# A nanobody against a Chitinophagaceae lipocalin-like domain

The target was a lipocalin-like domain-containing protein from Chitinophagaceae.

Target sequence: MKTASRLLALLCLCALFSCRAEPVDYNDNTAAYLTMGQWKVRECVGDGVPAADLTAYSLQFTNDGHFTARRNGQVLEGNWDLRRHPDGQSLQLRLDDSNNELAPVSNTWSLRYSDPNELKLERSGAALHLGRP

Starting nanobody, numbered sequentially along the chain: EVQLVESGGGVVQPGGSLRLSCVASRIDFSDEGMAWYRQTPGNQRDWLATIQASGYLFYADSVKGRFTVSRDNAKNTVYLQMNSLRPEDTALYYCRDLAYGYWGQGTLVTVSS

A model of the two together, with the target as the first chain:
């Protein structure tokens, strides 16, 4: 009886726990993942994101804190910095020139998830997913 | 308006050590990553080391194992500890903030016998 009762309450909490916004990306491996190889914009959606297909861009992050975004012959450059907060991590992205379609990416993004193959980022009203090419 | 001031440069013999400091004048600096560069006359600045705001560290191969970057956020300061210095480490050393890309004025390190 106690096991069934606790299981019911724990199952409800465990189901919500697996969906809750706990910062599971506190590990310091995110910087290593970012700088290994190239990334594709898998999705960029939300407020202020233009209709332009941002999934055509690939990103490369380098150890000196620079990044590049490429689409065919177009190259955009900027800076990145991974930041630590009491409630998680964020990725600051800042384009050198924000007069372009990637301007919505030039922002500070809360880090929701990271592993060697994918990063999930969000801010109020927007989401940015990065994956491998 | 980040203002970065490097210090700690000087003249040392080969095999010696120096510790450089970079003090930032921004109150919100504690969440900001920093990088160290050096430059010899007539050349572009070479990246040496990065400390991300998270504390994650990167080093150029030429200095890995000899140089160590660290930070003291209470003092808005980033350090570059340089050990086993060689004549080819003679350069003007700069720090740079990652968020805005500002540079300091540099501090001179001379390694000569």
């Amino acid at each position: 009886m106690k096991t069934a009762s606790r299981l019911l309450a724990l199952l409800c909490l465990c189901a919500l726990f697996s969906c809750r916004a706990e910062p599971v990306d506190y590990n310091d491996n995110t910087a290593a993942y970012l700088t290994m190889g190239q990334w594709k914009v898998r999705e960029c959606v939300g407020d202020g994101v233009p209709a332009a297909d941002l999934t055509a861009y690939s990103l490369q992050f380098t150890n000196d804190g620079h990044f590049t975004a490429r689409r065919n012959g177009q190259v955009l450059e900027g800076n990145w910095d991974l930041r630590r907060h009491p409630d998680g991590q964020s990725l600051q992205l800042r384009l050198d020139d924000s007069n372009n379609e990637l301007a919505p990416v030039s922002n500070t993004w809360s880090l929701r998830y990271s592993d060697p193959n994918e990063l999930k980022l969000e801010r109020s009203g927007a989401a940015l997913h990065l994956g491998r090419p | 308006e980040v203002q970065l001031v490097e210090s700690g440069g000087g003249v040392v013999q080969p095999g010696g050590s120096l510790r450089l400091s970079c003090v930032a004048s921004r109150i919100d600096f504690s969440d900001e990553g920093m990088a160290w560069y050096r430059q010899t006359p007539g050349n572009q600045r070479d990246w040496l080391a990065t400390i991300q705001a998270s504390g994650y560290l990167f080093y150029a191969d030429s200095v890995k194992g000899r140089f160590t970057v660290s930070r003291d956020n209470a003092k808005n300061t980033v350090y570059l500890q340089m050990n086993s210095l060689r004549p080819e480490d003679t350069a003007l050393y700069y720090c740079r903030d990652l968020a805005y890309g500002y540079w300091g004025q540099g501090t001179l390190v001379t390694v000569s016998s």

All structures and outcomes below reflect how a computational model saw the interface, and none was measured in the laboratory.

## CDR2 and neighbouring CDR1

The predicted effect of F58M on affinity was detrimental. Neither the starting binder nor this CDR2 mutant could be placed reliably on the target, so no contact explained the difference. The starting sequence remained the working design.

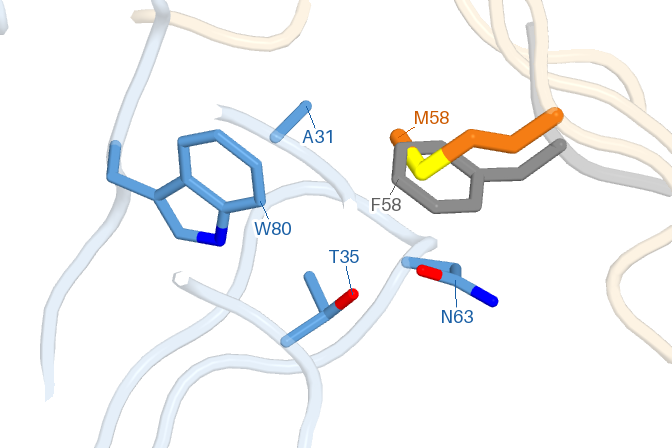
F58M near target Ala31, Thr35, Asn63 and Trp80, with the old side chain in gray, the new one in orange and target residues in blue. Here and below, any dashes link polar atoms that lie close in one sampled model; only those that persist from model to model count as bonds in the text.

The binder was next changed by S54N, and a large enhancement of predicted binding followed. The serine version had lacked a dependable pose, whereas Asn54 lay against target Leu82, Arg83 and Arg84. Its main chain formed hydrogen bonds with the Leu82 backbone and with Arg84, and its side chain bonded to Gln89. The amide, which reaches farther than a serine hydroxyl, may have helped fix CDR2 along this target strand. The mutant became the working design.

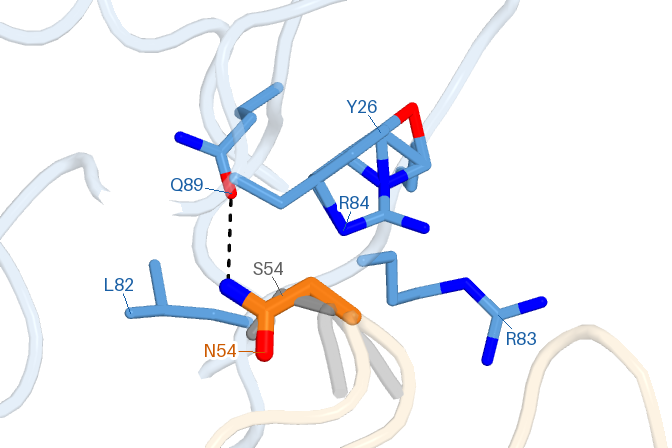
S54N with target Tyr26, Leu82, Arg83, Arg84 and Gln89.

With F58M made on this new background, computed binding deteriorated sharply. Binder Phe58 had rested against target Ala31 and Thr35, in a helix, as well as Asn63 and Trp80. The methionine mutant could not be positioned with confidence, perhaps because a long, flexible chain settled poorly where the rigid ring had been.

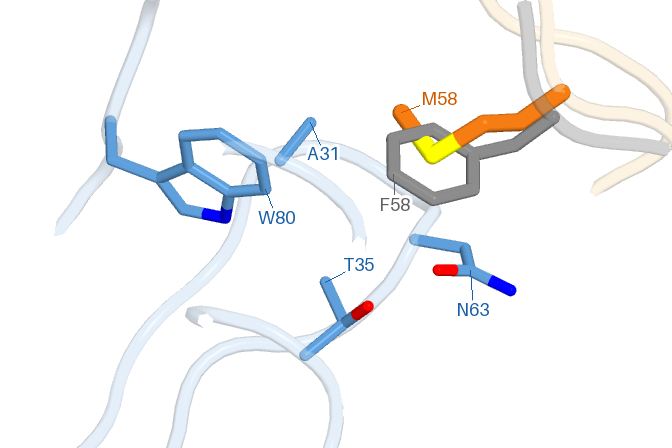
F58M with target Ala31, Thr35, Asn63 and Trp80.

The expected effect of E32R, in CDR1, was strongly detrimental. Binder Glu32 had only grazed target Asp81 and Arg83, and Arg32 grazed Asp81 alone. Such faint contacts explained little, although a positive charge may have been unwelcome so near the target's Arg83.

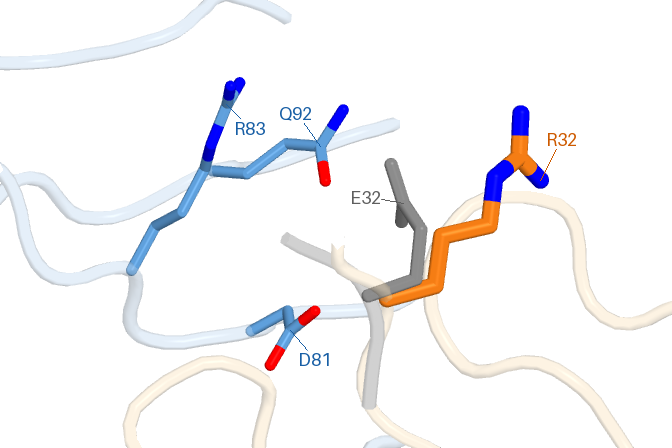
E32R with target Asp81, Arg83 and Gln92.

## The CDR2 aromatics and positions 35 and 101

The replacement F58V had no net effect on predicted binding. Valine kept the contact with target Asn63 but lost those with Ala31, Thr35 and Trp80, and binder Gln52 lost its hydrogen bond to the Leu82 backbone. The contacts did not explain this tolerance, which suggested that methionine's penalty had involved more than removal of the ring. Phe58 was retained.

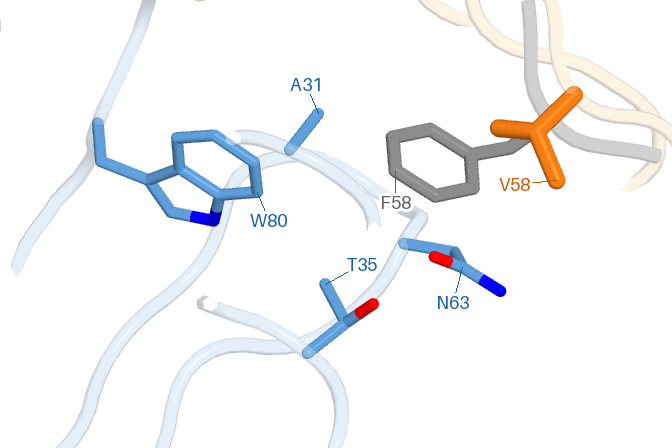
F58V with target Ala31, Thr35, Asn63 and Trp80.

With Y56F, modelled binding fell far below that of the working design. Both rings lay against target Ala31, but elsewhere binder Ala53 lost its main-chain hydrogen bond with the Leu82 backbone, and binder Leu98 left target Gly65. Since the two residues differ only by a hydroxyl, that group may have helped orient the binder, though no hydrogen bond to the target was identified for it.

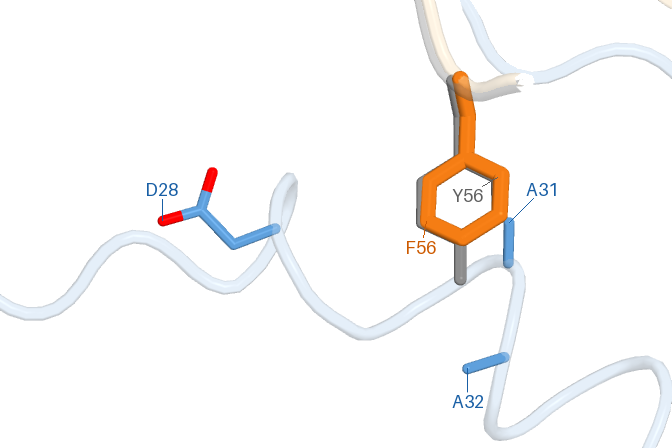
Y56F with target Asp28, Ala31 and Ala32.

Together, A35F in CDR1 and G101N in CDR3 were predicted to be highly detrimental to affinity. Binder Ala35 had just brushed target Asp64, Gly101 had made no consistent target contact, and the double mutant had no reliable pose. A bulky ring could have crowded the interface, or losing glycine could have strained CDR3, but the two effects could not be separated.

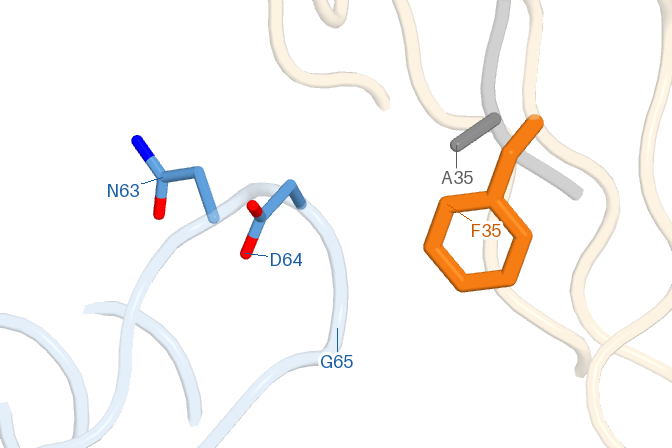
A35F with target Asn63, Asp64 and Gly65.

## Positions 52 and 50 of CDR2

When the binder was changed by Q52L, predicted binding was enhanced. Gln52 had lain against target Trp80 and hydrogen-bonded to the Leu82 backbone. Leucine gave up that bond but made close contact with both Trp80 and Leu82. With an indole and an aliphatic side chain as neighbours, the position apparently gained more from nonpolar packing than from a polar bond. Leu52 joined Asn54 in the working design.

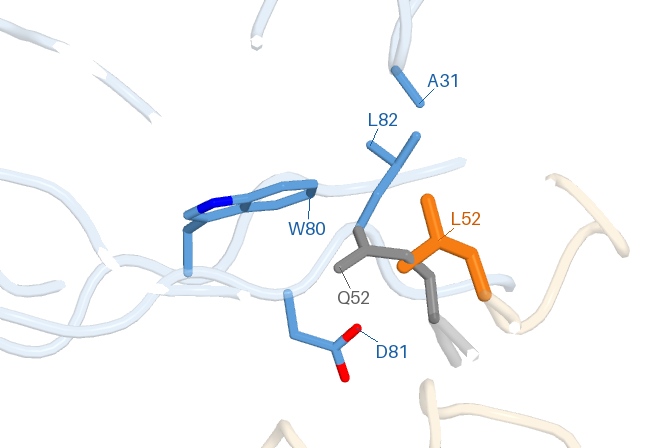
Q52L with target Ala31, Trp80, Asp81 and Leu82.

With L52S, computed binding deteriorated greatly relative to the working design. Leucine had been nestled against target Trp80 and Leu82, whereas the serine mutant could not be confidently placed. Serine was probably too short and polar to cover a surface that even glutamine had partly reached.

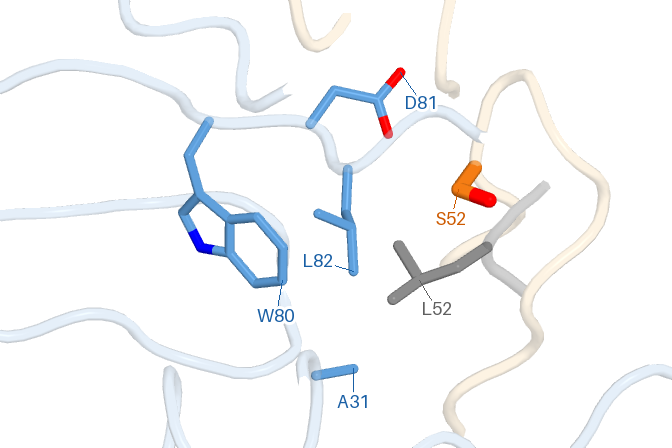
L52S with target Ala31, Trp80, Asp81 and Leu82.

The predicted effect of T50Q on affinity was severely detrimental. Binder Thr50 had formed a hydrogen bond to the backbone of target Asn63, in a loop, and the mutant yielded no trustworthy pose. Glutamine can also form hydrogen bonds, but its amide sits farther from the main chain and may not have fitted a gap suited to threonine.

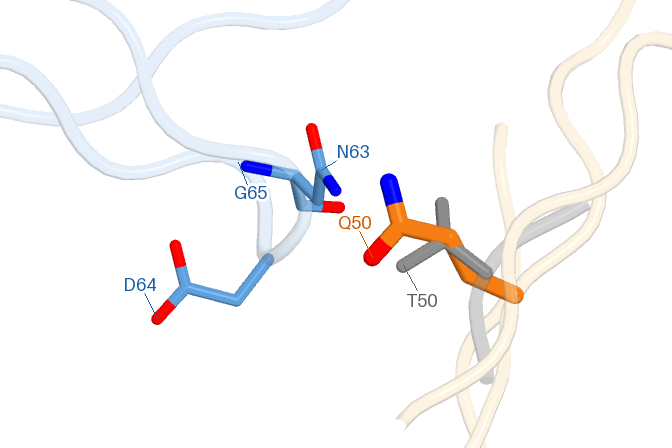
T50Q laid onto the earlier design's pose, with target Asn63, Asp64 and Gly65.

Changing the binder by L52M left expected binding about the same. Methionine preserved the contact with target Trp80 and touched Asp81 in place of Leu82. Alongside the glutamine and serine results, this suggested a preference for a fairly large nonpolar side chain, with some freedom in shape. The working design kept leucine.

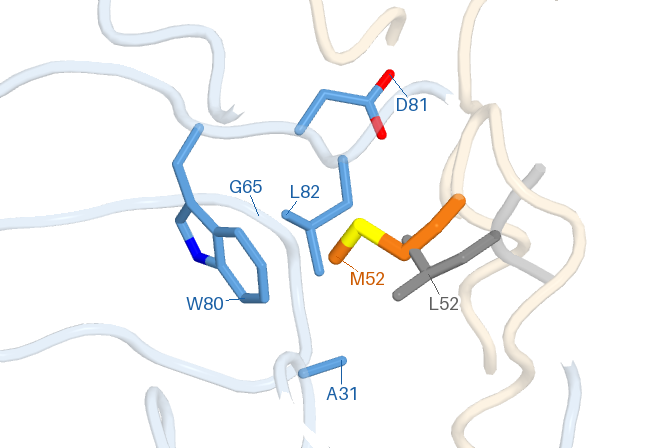
L52M with target Ala31, Gly65, Trp80, Asp81 and Leu82.

## CDR1 position 31, CDR3 position 96 and the CDR2 aromatics

With D31E, predicted binding held steady. The main chain of binder Asp31 had hydrogen-bonded to target Arg83 and to the Arg84 backbone, while Glu31 made only glancing contact with Arg83. The longer side chain conserved the negative charge, and the lost bonds appeared to matter little. The replacement was not carried forward.

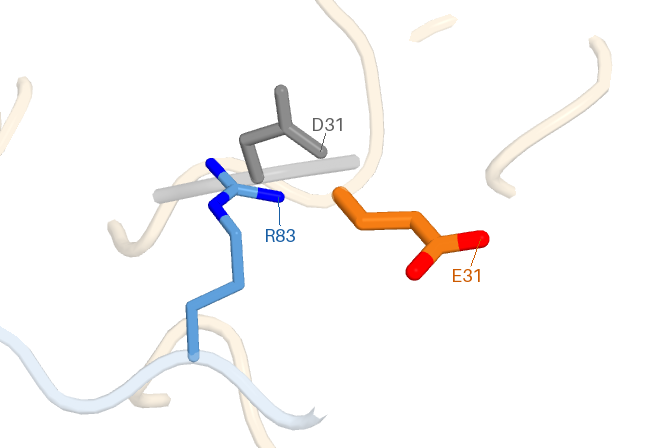
D31E with target Arg83, the old binder laid onto the new pose.

The combined effect of Y56F and the CDR3 replacement R96L on computed affinity was strongly detrimental. Binder Tyr56 had contacted target Ala31 and Ala32, whereas phenylalanine reached only Ala31. Position 96 skimmed target Asn79 with either side chain, and binder Leu98 lost contact with Asp81. Y56F alone had carried a large penalty on an earlier background and might have sufficed here, so the contribution of R96L remained unknown.

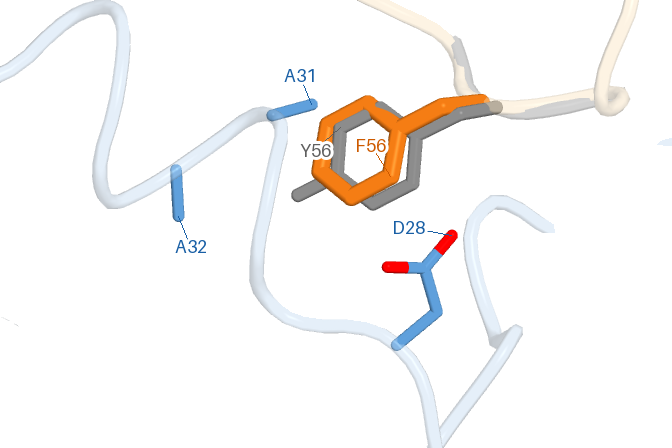
Y56F with target Asp28, Ala31 and Ala32, the old binder laid onto the new pose.

The binder was then changed by D31N, with no net effect on modelled binding. Asn31 kept the main-chain hydrogen bond to target Arg83 and lay against that residue, but lost the bond to Arg84. Elsewhere, binder Arg96 gained a hydrogen bond to target His66. A neutral amide thus served about as well as either acid, implying that charge was not essential here. Asp31 stayed in the working design.

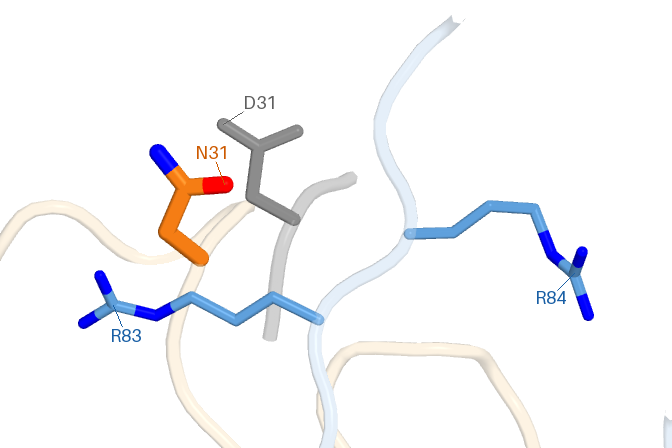
D31N with target Arg83 and Arg84.

With F58V, now made in the presence of Leu52, predicted binding deteriorated. Phe58 had touched target Ala31, Thr35 and Asn63, and valine again reached only Asn63. As this replacement had been neutral alongside Gln52, the value of the ring's contact with the helix seemed to depend on the surrounding residues.

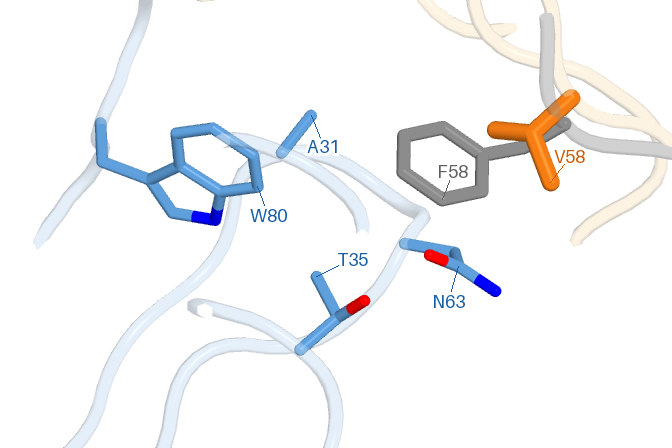
F58V with target Ala31, Thr35, Asn63 and Trp80.

The expected effect of Y56K on affinity was very detrimental. Tyr56 had rested on target Ala31 and Ala32, and the lysine mutant had no well-defined placement. A flexible, charged chain was probably a poor cover for these small nonpolar residues. Because phenylalanine had also fared badly, the position appeared to need both the ring and its hydroxyl.

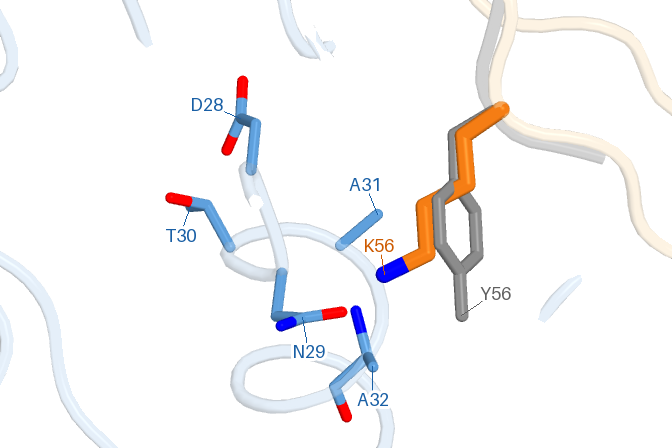
Y56K laid onto the earlier design's pose, with target Asp28, Asn29, Thr30, Ala31 and Ala32.

## CDR3 and the target strands

The binder was changed by A99I and Y100N together, and predicted binding was enhanced. Binder Ala99 had contacted target Arg83, with main-chain hydrogen bonds to Gln92 and Arg94. Ile99 instead bonded through its main chain to Asn79 and lay across Asn79, Trp80, Asp81, Gln92 and Arg94. Binder Leu98 also gained a main-chain bond to Asn79 while losing contact with Asp81. Position 100 stayed peripheral, with tyrosine grazing Arg83 and Arg94 and asparagine only Arg94.

The larger, branched isoleucine plausibly covered the strand surface better than alanine, but neither replacement was tested alone, so the gain belonged to the pair. Both were carried forward.

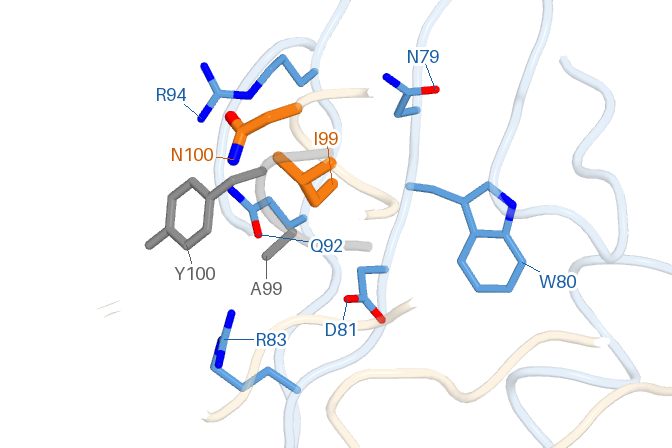
A99I and Y100N with target Asn79, Trp80, Asp81, Arg83, Gln92 and Arg94.

## The interface as a whole

The best design overall carried Q52L, S54N, A99I and Y100N. It was predicted to bind far better than the starting nanobody, and its interface was modelled with confidence.

Final sequence: EVQLVESGGGVVQPGGSLRLSCVASRIDFSDEGMAWYRQTPGNQRDWLATILANGYLFYADSVKGRFTVSRDNAKNTVYLQMNSLRPEDTALYYCRDLINGYWGQGTLVTVSS

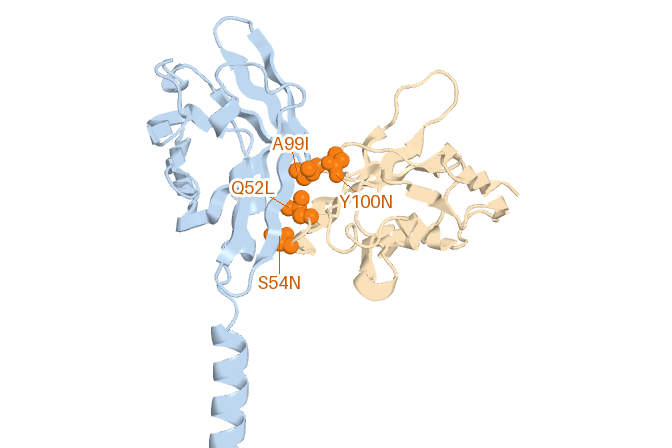
The whole final complex, with the target in pale blue, the binder in pale orange and side chains that differ from the start as orange spheres.

The predictions favored a binder that followed the target strand from Asn79 to Arg84. In the final model, binder Gly33 and Ala53 made main-chain hydrogen bonds to Asp81, while Ala53 and Asn54 paired with the Leu82 backbone. Within CDR2, the preferred side chains were asparagine at 54, reaching Gln89, and a sizeable nonpolar residue at 52, leucine or methionine, against Trp80. Tyrosine at 56 and phenylalanine at 58 were favored for the helix around target Ala31, and the short hydroxyl-bearing Thr50 for the Asn63 backbone.

In CDR3, the predictions favored Ile99 paired with Asn100, with the main chain of Leu98 and Ile99 bonding to target Asn79. Binder Trp47 and Arg96 completed the contact around target Asn63, Asp64 and His66, although neither was varied alone. Binder position 31 was permissive: aspartate formed a salt bridge with Arg83 in the final model, but glutamate and asparagine had done about as well on the preceding design.

The replacements to avoid, as far as the predictions went, were serine at binder position 52, glutamine at 50, arginine at 32, phenylalanine or lysine at 56, methionine at 58, and valine at 58 once Leu52 was present. The combination of A35F and G101N was also disfavored.